# Fitting an antibody to ribonuclease VapC

A tryptophan sits in a helix of the bacterial ribonuclease VapC, its broad ring part of a site that mixes greasy side chains with charged ones. Here, a script changes an antibody Fv against that site, and each variant is compared with the best design so far, the incumbent. All structures and binding effects are computed estimates that would need confirming by experiment.

Target: MTAFVLDASVTAAWLLPDEASEHTRRLYALIRRDEVDPQAPNLWQWECANIIANGVRRGRIPTSSVEGLWSVLEAVRHRVELHELAPAQHKASLAVALDAGLSAYDAGYMWLARSLNLPLLTFDRRLSEAAPACGVRLLDIASL

Starting antibody: VH: QVQLQESGPGLVKPSETLSLTCTVSGFNVDLYNLHWVRQAPGKGLEWLGVIYGFNLTPYNTPFTSRLTISVDTSKNQFSLKLSSVTAADTAVYYCARSEDRYFSHWGQGTLVTVSS VL: EIVLTQSPDFQSVTPKEKVTITCRASQSVESYLHWYQQKPDQSPKLLIKHASTLVSGIPSRFSGSGSGTDFTLTINSLEAEDAATYYCQQGRDVLTTFGQGTKLEIK

In silico complex, binder last:
């Protein structure tokens, strides 16, 4: 069972109508069936909500779709293993942010991937470009 | 190759439900944003709605109470139902697939006339 | 709702001349503005995507420009086969809209 750290940029493909692909739909099905082992910081939940909120504000998501999109997310949310970081771990992730030139939010994903010795699955260019220097492997979604 | 083809009755009586099917080939209906667009005789294009993601169906505002778009994955088809039709609903109906927010593929269109 | 207003509604044009059609959006659509050609009794055909990207197989006499709210479709050296109705479409919002159309006829 493949384990990886799941960045919210990948889950955006489930929530934004113009970002769906065969690979992201297959990933959703794998997670729903417990055939992969996605890990994320607890921040991931807030980022998913923010994707929907920003989508509405920017006209990408009509208000009438919000409840349905929330249901899409809820169908897989309990299958993503969420990590609560202690204060010392938050400080360690700050060091990753400073060293890699990342936001604190992005650094949390990078730090988690390094700490778990798991690859990172992301569509965010900043994360993918920084991952090698941080000692973090990238997962190719096509390999799933 | 990607193809879309509309089918359904060409004549519908007022107050009844207009029902159309789009049969697609070269792709899976589940994986793409699939739209209905219509054009009244001599008029411009009017977007009706889309089915996307996990059967989410945003509709153009005037149609929210009358329009239903649905998908049948086993037949690789998606459909339109428009209830309580009037002569104003007489139009050529197109199904279309969008990519990156533009309509990359269109069906050939089917004329539906609403008349007694 | 994002309203797209095309200009002109109708134009009678001479072959080999340059033709310019404009599309103005009621609010910014960034570069999510696309152009279609529709000949009588045919489906619309995509010409230009993302304001300025010419679609493969479309003649190079067609070009698009603009961003934000003001967009232009240009036909350099019009040909008789270009007699058609042209539509702009914004894809900025999921609730997408079309312009009212610009009909070109040959003089």
């Amino acid at each position: 069972m493949t384990a990886f750290v799941l960045d919210a940029s990948v889950t955006a493909a489930w929530l934004l109508p113009d970002e769906a692909s065969e690979h992201t739909r297959r990933l959703y099905a794998l997670i729903r069936r417990d055939e992969v082992d996605p890990q994320a910081p607890n921040l991931w939940q807030w980022e998913c909500a923010n994707i929907i909120a920003n989508g509405v504000r920017r006209g990408r998501i009509p208000t009438s779709s919000v409840e349905g999109l929330w249901s899409v997310l809820e169908a897989v949310r309990h299958r993503v293993e969420l990590h609560e970081l202690a204060p010392a771990q938050h400080k360690a992730s700050l060091a990753v942010a400073l060293d890699a030139g990342l936001s604190a939010y992005d650094a949390g994903y990078m730090w988690l991937a390094r700490s778990l010795n798991l690859p990172l699955l992301t569509f965010d260019r900043r994360l993918s470009e920084a991952a090698p220097a941080c000692g973090v492997r990238l997962l190719d979604i096509a390999s799933l | 190759q990607v193809q879309l083809q509309e089918s359904g009755p060409g004549l519908v009586k007022p107050s009844e439900t207009l029902s159309l099917t789009c049969t697609v080939s070269g792709f899976n209906v589940d994986l793409y944003n699939l739209h209905w667009v219509r054009q009244a005789p001599g008029k411009g294009l009017e977007w009706l709605g889309v089915i996307y993601g996990f059967n989410l169906t945003p509709y153009n505002t005037p149609f929210t109470s009358r329009l239903t778009i649905s998908v049948d994955t086993s037949k690789n088809q998606f459909s339109l139902k428009l209830s309580s039709v009037t002569a104003a609903d007489t139009a050529v109906y197109y199904c279309a697939r969008s990519e990156d927010r533009y309509f990359s593929h269109w069906g050939q269109g089917t004329l539906v006339t609403v008349s007694s | 709702e994002i309203v797209l207003t095309q200009s002109p509604d109708f134009q009678s044009v001479t072959p080999k001349e340059k033709v310019t059609i404009t599309c103005r959006a009621s609010q910014s659509v960034e570069s999510y503005l696309h152009w279609y050609q529709q000949k009588p009794d045919q489906s619309p055909k995509l010409l230009i995507k993302h304001a300025s990207t010419l679609v493969s197989g479309i003649p190079s006499r067609f070009s698009g420009s603009g961003s934000g709210t003001d967009f232009t479709l240009t036909i350099n050296s019009l040909e008789a086969e270009d007699a058609a109705t042209y539509y702009c479409q914004q894809g900025r919002d999921v609730l997408t809209t079309f312009g009212q159309g610009t009909k070109l006829e040959i003089k």

Numbering runs sequentially along each chain, without an antibody numbering scheme.

## Round 1: heavy-chain R101K

The predicted effect of heavy-chain R101K is weaker binding. The CDR-H3 arginine forms a salt bridge with target D18 and lies against target R60 despite their shared charge. The lysine variant cannot be placed reliably, but its result suggests that arginine's flat, branched tip offers something beyond charge. Arginine stays.

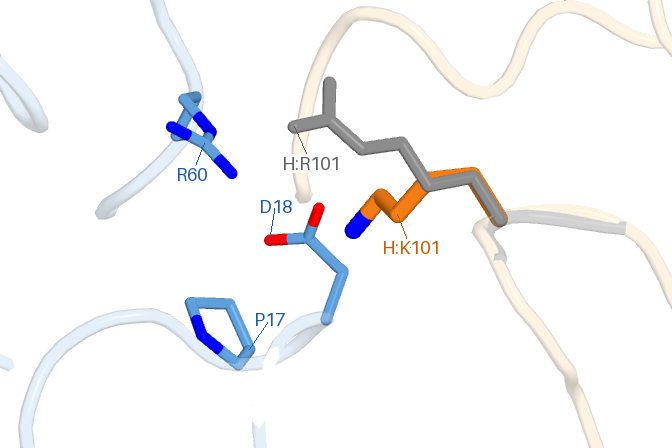
Heavy-chain R101K overlaid on the earlier pose, with the old side chain gray, the new one orange and target P17, D18 and R60 blue. Only one of the repeated predictions is pictured each time, with dashes for its possible hydrogen bonds; the text follows the consensus of the predictions, so the two can differ.

## Round 2: heavy-chain G53Y + F54W

The complex bearing heavy-chain G53Y + F54W is expected to be looser than the incumbent's. In CDR-H2, the G53 backbone hydrogen-bonds to target R25, while F54 nestles among target W14, R25, Y28 and V72. Enlarging both neighbors may crowd this patch, though the variant has no dependable structure to confirm it. Neither change is kept.

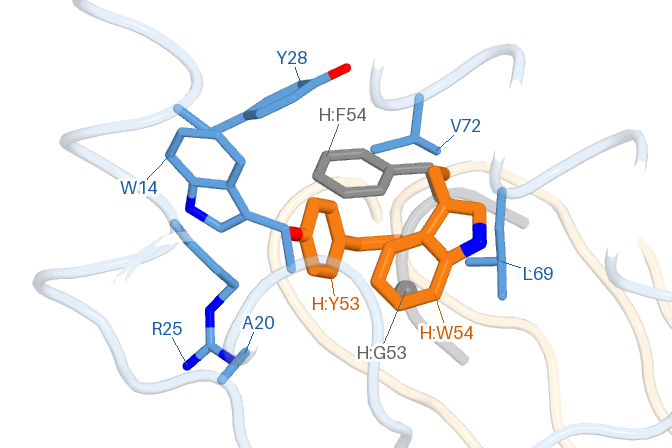
Heavy-chain G53Y + F54W with target W14, R25, Y28 and V72.

## Round 3: heavy-chain Y52W

With heavy-chain Y52W in place, VapC is predicted to be engaged far better. The CDR-H2 tyrosine rests on target P17 and hydrogen-bonds to target S65. Tryptophan gives up that bond but spans target L16, P17 and L69, and this wider nonpolar contact plausibly repays the loss.

Elsewhere, light-chain R92 gains a hydrogen bond to the target R57 backbone, while heavy-chain N33 loses its bond to target P17 and heavy-chain R101 its packing against target D18. This variant becomes the incumbent.

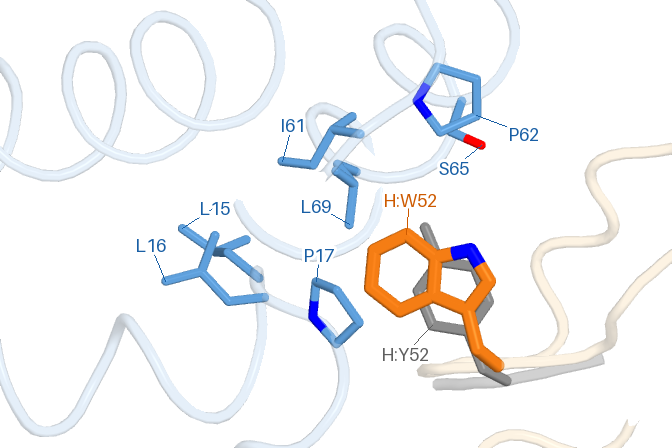
Heavy-chain Y52W with target L16, P17, S65 and L69.

## Round 4: heavy-chain N28H + P58S

Checked in silico, heavy-chain N28H + P58S looks like a major downgrade. In CDR-H1, N28 only grazes target E22, and histidine finds no lasting partner. In CDR-H2, P58 sits against target P62, whereas serine merely brushes P62 and S65. Losing the proline pairing may be the cost, even though heavy-chain W52 gains contact with target S65, but neither change is tested alone. Both are dropped.

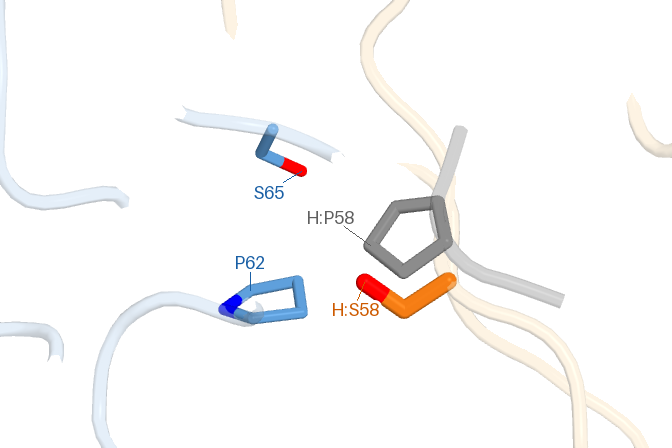
Heavy-chain P58S with target P62 and S65.

## Round 5: heavy-chain N33D + light-chain V94A

Heavy-chain N33D + light-chain V94A enters as a large predicted improvement on the incumbent. Heavy-chain position 33 trades a hydrogen bond to target D18 for contact with target P17, and brings a negative charge near the acidic D18. In CDR-L3, alanine preserves valine's backbone hydrogen bond with target G59 and its contact with P62, but leaves target R60. These contacts do not readily explain the gain. Both changes carry forward.

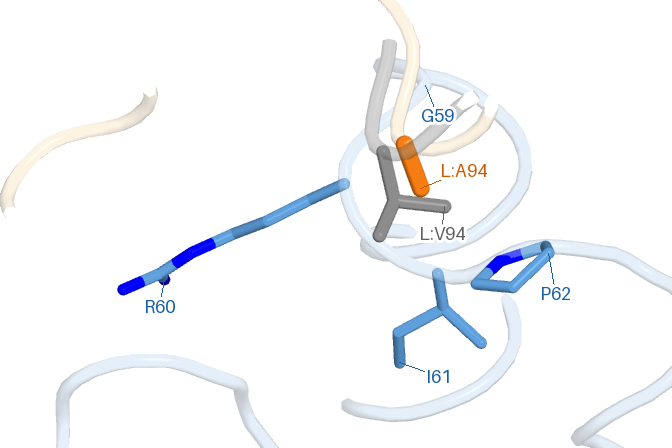
Light-chain V94A with target G59, R60, I61 and P62.

## Round 6: heavy-chain D33N

Heavy-chain D33N is predicted to make binding neither stronger nor weaker. Asparagine restores the hydrogen bond to target D18 and removes the repulsion, but contact with target P17 fades and heavy-chain W52 loses touch with target L15. Since this reversal costs nothing evident, light-chain V94A probably accounts for the previous gain. The incumbent keeps D33.

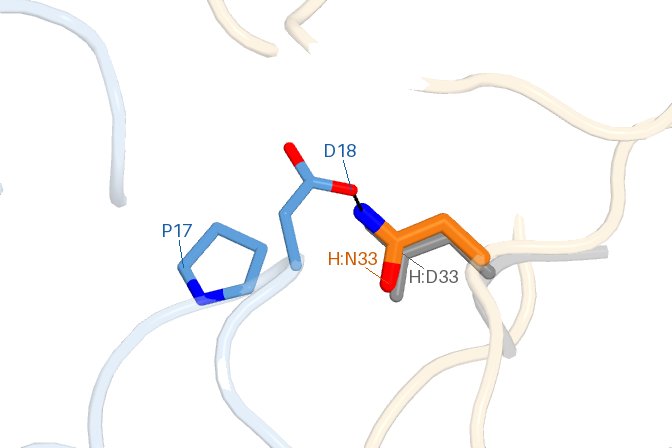
Heavy-chain D33N with target P17 and D18.

## Round 7: heavy-chain L31I + D100A

The complex with heavy-chain L31I + D100A is computed to be much looser. In CDR-H1, isoleucine retains leucine's contacts with target S21 and E22 and adds R25. In CDR-H3, alanine skims target D18 just as aspartate does. The damage may be indirect: heavy-chain W52 loses target L16, and heavy-chain G53 loses its hydrogen bond to target R25. The pair is discarded.

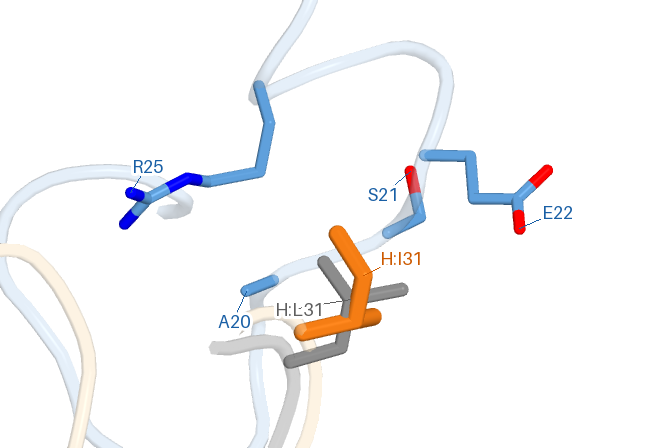
Heavy-chain L31I with target S21, E22 and R25.

## Round 8: heavy-chain F54V + light-chain R92E

With heavy-chain F54V + light-chain R92E, modelled engagement is far worse, and no trustworthy structure emerges. Valine is probably too short to replace phenylalanine among target W14, R25, Y28 and V72. Light-chain R92 leans on target R58 and hydrogen-bonds to its backbone, a fit glutamate may not reproduce despite its complementary charge. Either change could be responsible, and the incumbent stands.

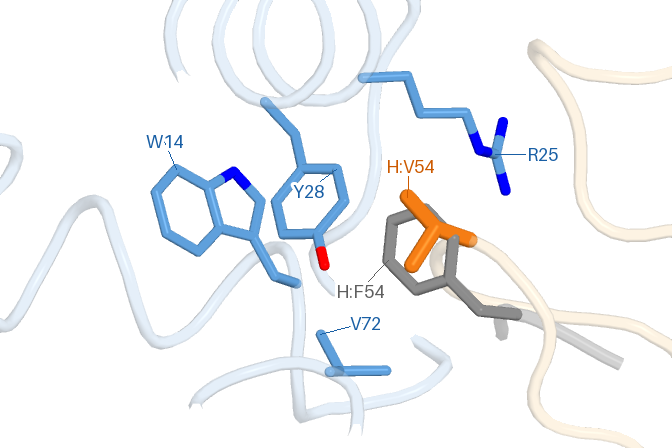
Heavy-chain F54V with target W14, R25, Y28 and V72.

## Round 9: heavy-chain D100H

Assessed computationally, heavy-chain D100H looks like a steep downgrade. The aspartate makes only glancing contact with target D18, and the histidine variant's placement is uncertain, so contacts offer no explanation. Perhaps D100 supports the shape of CDR-H3. It is retained.

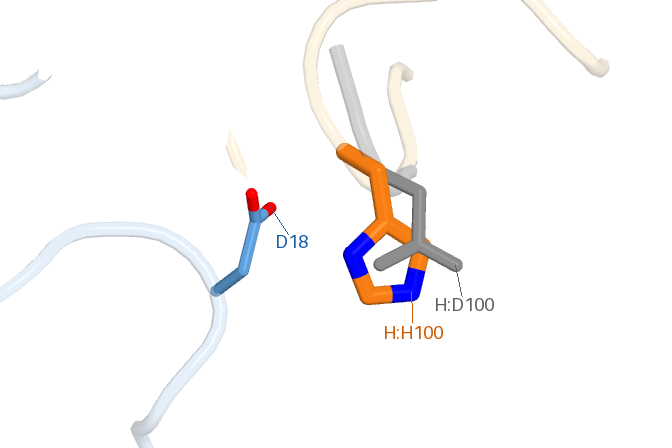
Heavy-chain D100H overlaid on the earlier pose, with target D18.

## Round 10: heavy-chain D33V + light-chain D93T

Heavy-chain D33V + light-chain D93T registers as no predicted change from the incumbent. Valine keeps contact with target P17 without placing a charge beside D18, and the heavy-chain D100 backbone gains a hydrogen bond to that target aspartate. Threonine, like the residue it replaces, hardly reaches target G59. Both positions seem tolerant, but neither change is adopted.

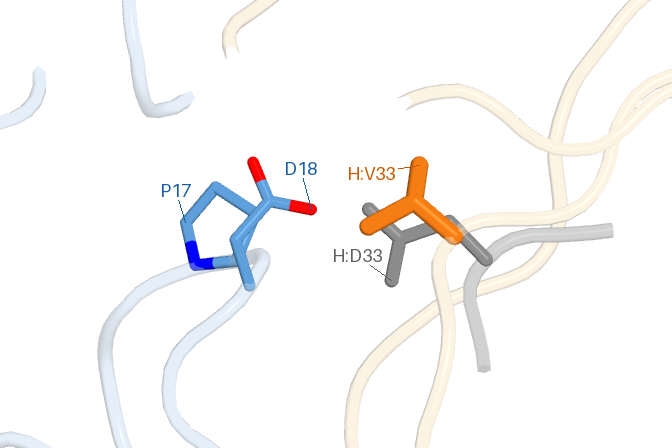
Heavy-chain D33V with target P17 and D18.

## Round 11: heavy-chain L31Y + D100L

The expected effect of heavy-chain L31Y + D100L is much weaker binding. The incumbent's L31 lies against target S21 and E22, with D100 at the fringe of target D18. The new contacts cannot be modelled with confidence. Given round 9, losing D100 is a reasonable suspect, though this pair cannot settle the matter. Both changes are set aside.

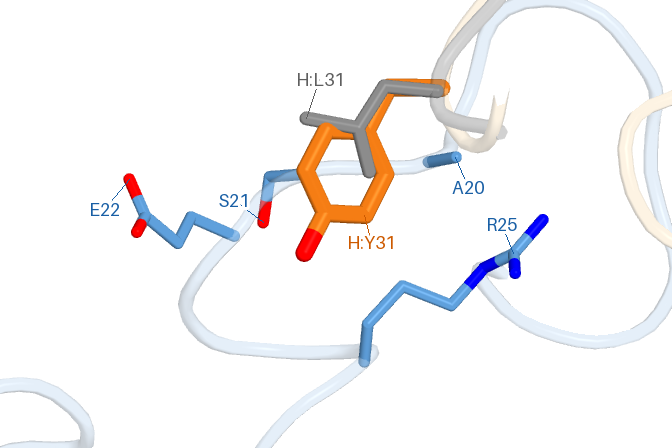
Heavy-chain L31Y overlaid on the earlier pose, with target S21, E22 and R25.

## Round 12: heavy-chain D30Y + R101K

The complex carrying heavy-chain D30Y + R101K is predicted to be far looser, and its geometry is unresolved. In the incumbent, the D30 backbone hydrogen-bonds to target R25, and R101 lies along target R60. Lysine already fares poorly alone, and removing an acid near R25 may add to the cost. The incumbent remains.

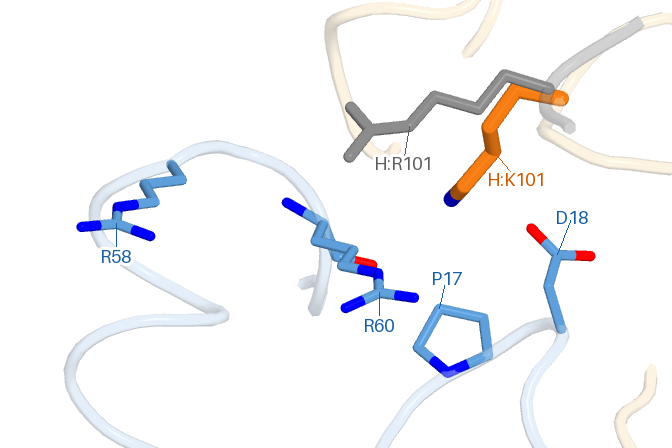
Heavy-chain R101K overlaid on the earlier pose, with target D18, R58 and R60.

## Round 13: heavy-chain D33N + G53Q

With heavy-chain D33N + G53Q in place, VapC is expected to be engaged better. Where glycine offers a backbone hydrogen bond to target R25, glutamine bonds to the backbone of target A13 and W14 and settles against W14, A20 and R25. Asparagine only brushes target P17 and D18. Nearby, heavy-chain W52 exchanges target L15 and L16 for P62, and heavy-chain L31 releases target S21.

Because D33N alone is neutral in round 6, glutamine probably supplies the gain, its flexible arm carrying an amide to backbone that glycine cannot reach. Both changes carry forward.

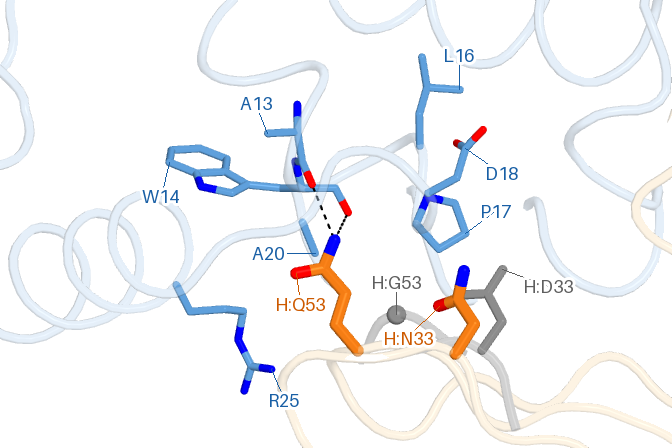
Heavy-chain D33N + G53Q with target A13, W14, P17, D18, A20 and R25.

## Round 14: heavy-chain L31Y

Checked in silico, heavy-chain L31Y looks like a wash. Tyrosine keeps leucine's contact with target E22 and adds target R25, but heavy-chain Q53 and F54 both lose R25, so the effects may cancel. This strengthens the suspicion of D100L in round 11, although the surrounding design now differs. Leucine stays.

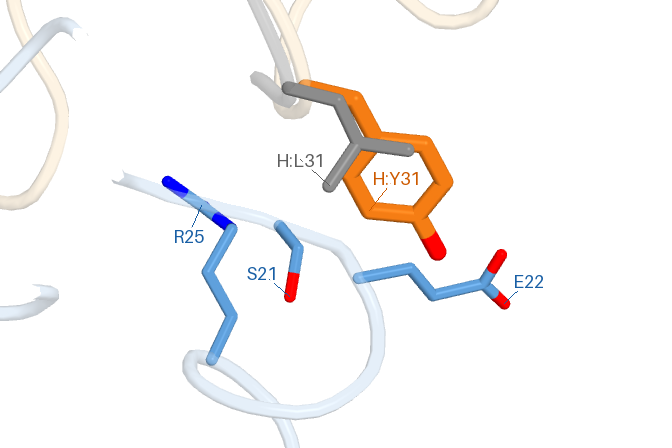
Heavy-chain L31Y with target S21, E22 and R25.

## Round 15: light-chain R92T

Light-chain R92T goes down as a large predicted regression. Arginine lies against target R58 and hydrogen-bonds to its backbone, while threonine, presumably too short, only skims target R58, G59 and R60. Heavy-chain D30 also loses its bond to target R25. Arginine is kept.

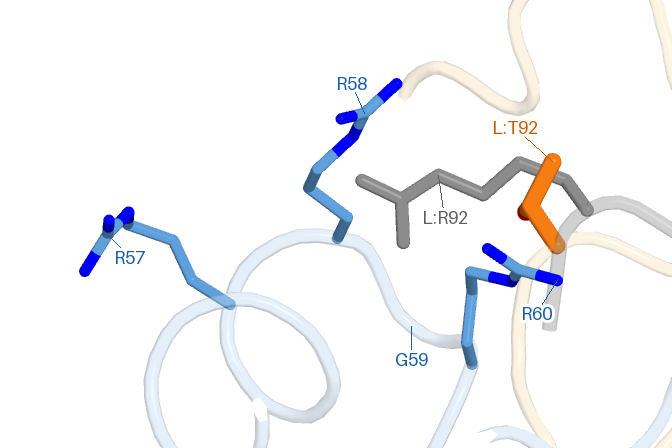
Light-chain R92T with target R57, R58, G59 and R60.

## The resulting antibody

The best design comes from round 13 and is predicted to bind far better than the start. It carries heavy-chain Y52W + G53Q and light-chain V94A, with heavy-chain position 33 back at its original asparagine.

Final antibody: VH: QVQLQESGPGLVKPSETLSLTCTVSGFNVDLYNLHWVRQAPGKGLEWLGVIWQFNLTPYNTPFTSRLTISVDTSKNQFSLKLSSVTAADTAVYYCARSEDRYFSHWGQGTLVTVSS VL: EIVLTQSPDFQSVTPKEKVTITCRASQSVESYLHWYQQKPDQSPKLLIKHASTLVSGIPSRFSGSGSGTDFTLTINSLEAEDAATYYCQQGRDALTTFGQGTKLEIK

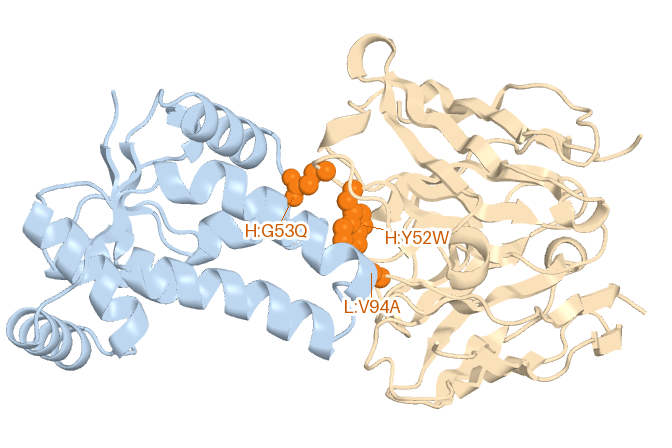
The final complex, with VapC pale blue, the antibody pale orange and side chains that differ from the start as orange spheres.

## What VapC wants from a binder

The predictions favor a heavy-chain CDR-H2 that combines nonpolar coverage with a well-placed amide: tryptophan at 52 against target P17 and P62, glutamine at 53 reaching the target A13 and W14 backbone, and phenylalanine at 54 in the patch around target W14. Heavy-chain L56 and P58 extend that coverage to target G68, L69 and P62.

Along the target's R58 to P62 stretch, they favor a small alanine at light-chain 94 and arginines at light-chain 92 and heavy-chain 101, the latter also pairing with target D18. Reach and shape appear to outweigh like-charge repulsion here.

Heavy-chain 33 looks forgiving, accepting asparagine, aspartate or valine. The predictions argue against shortening either arginine or replacing heavy-chain D100, however slight its contact. More tentatively, since the evidence comes from paired changes, they also discourage resizing heavy-chain F54 or giving up heavy-chain P58.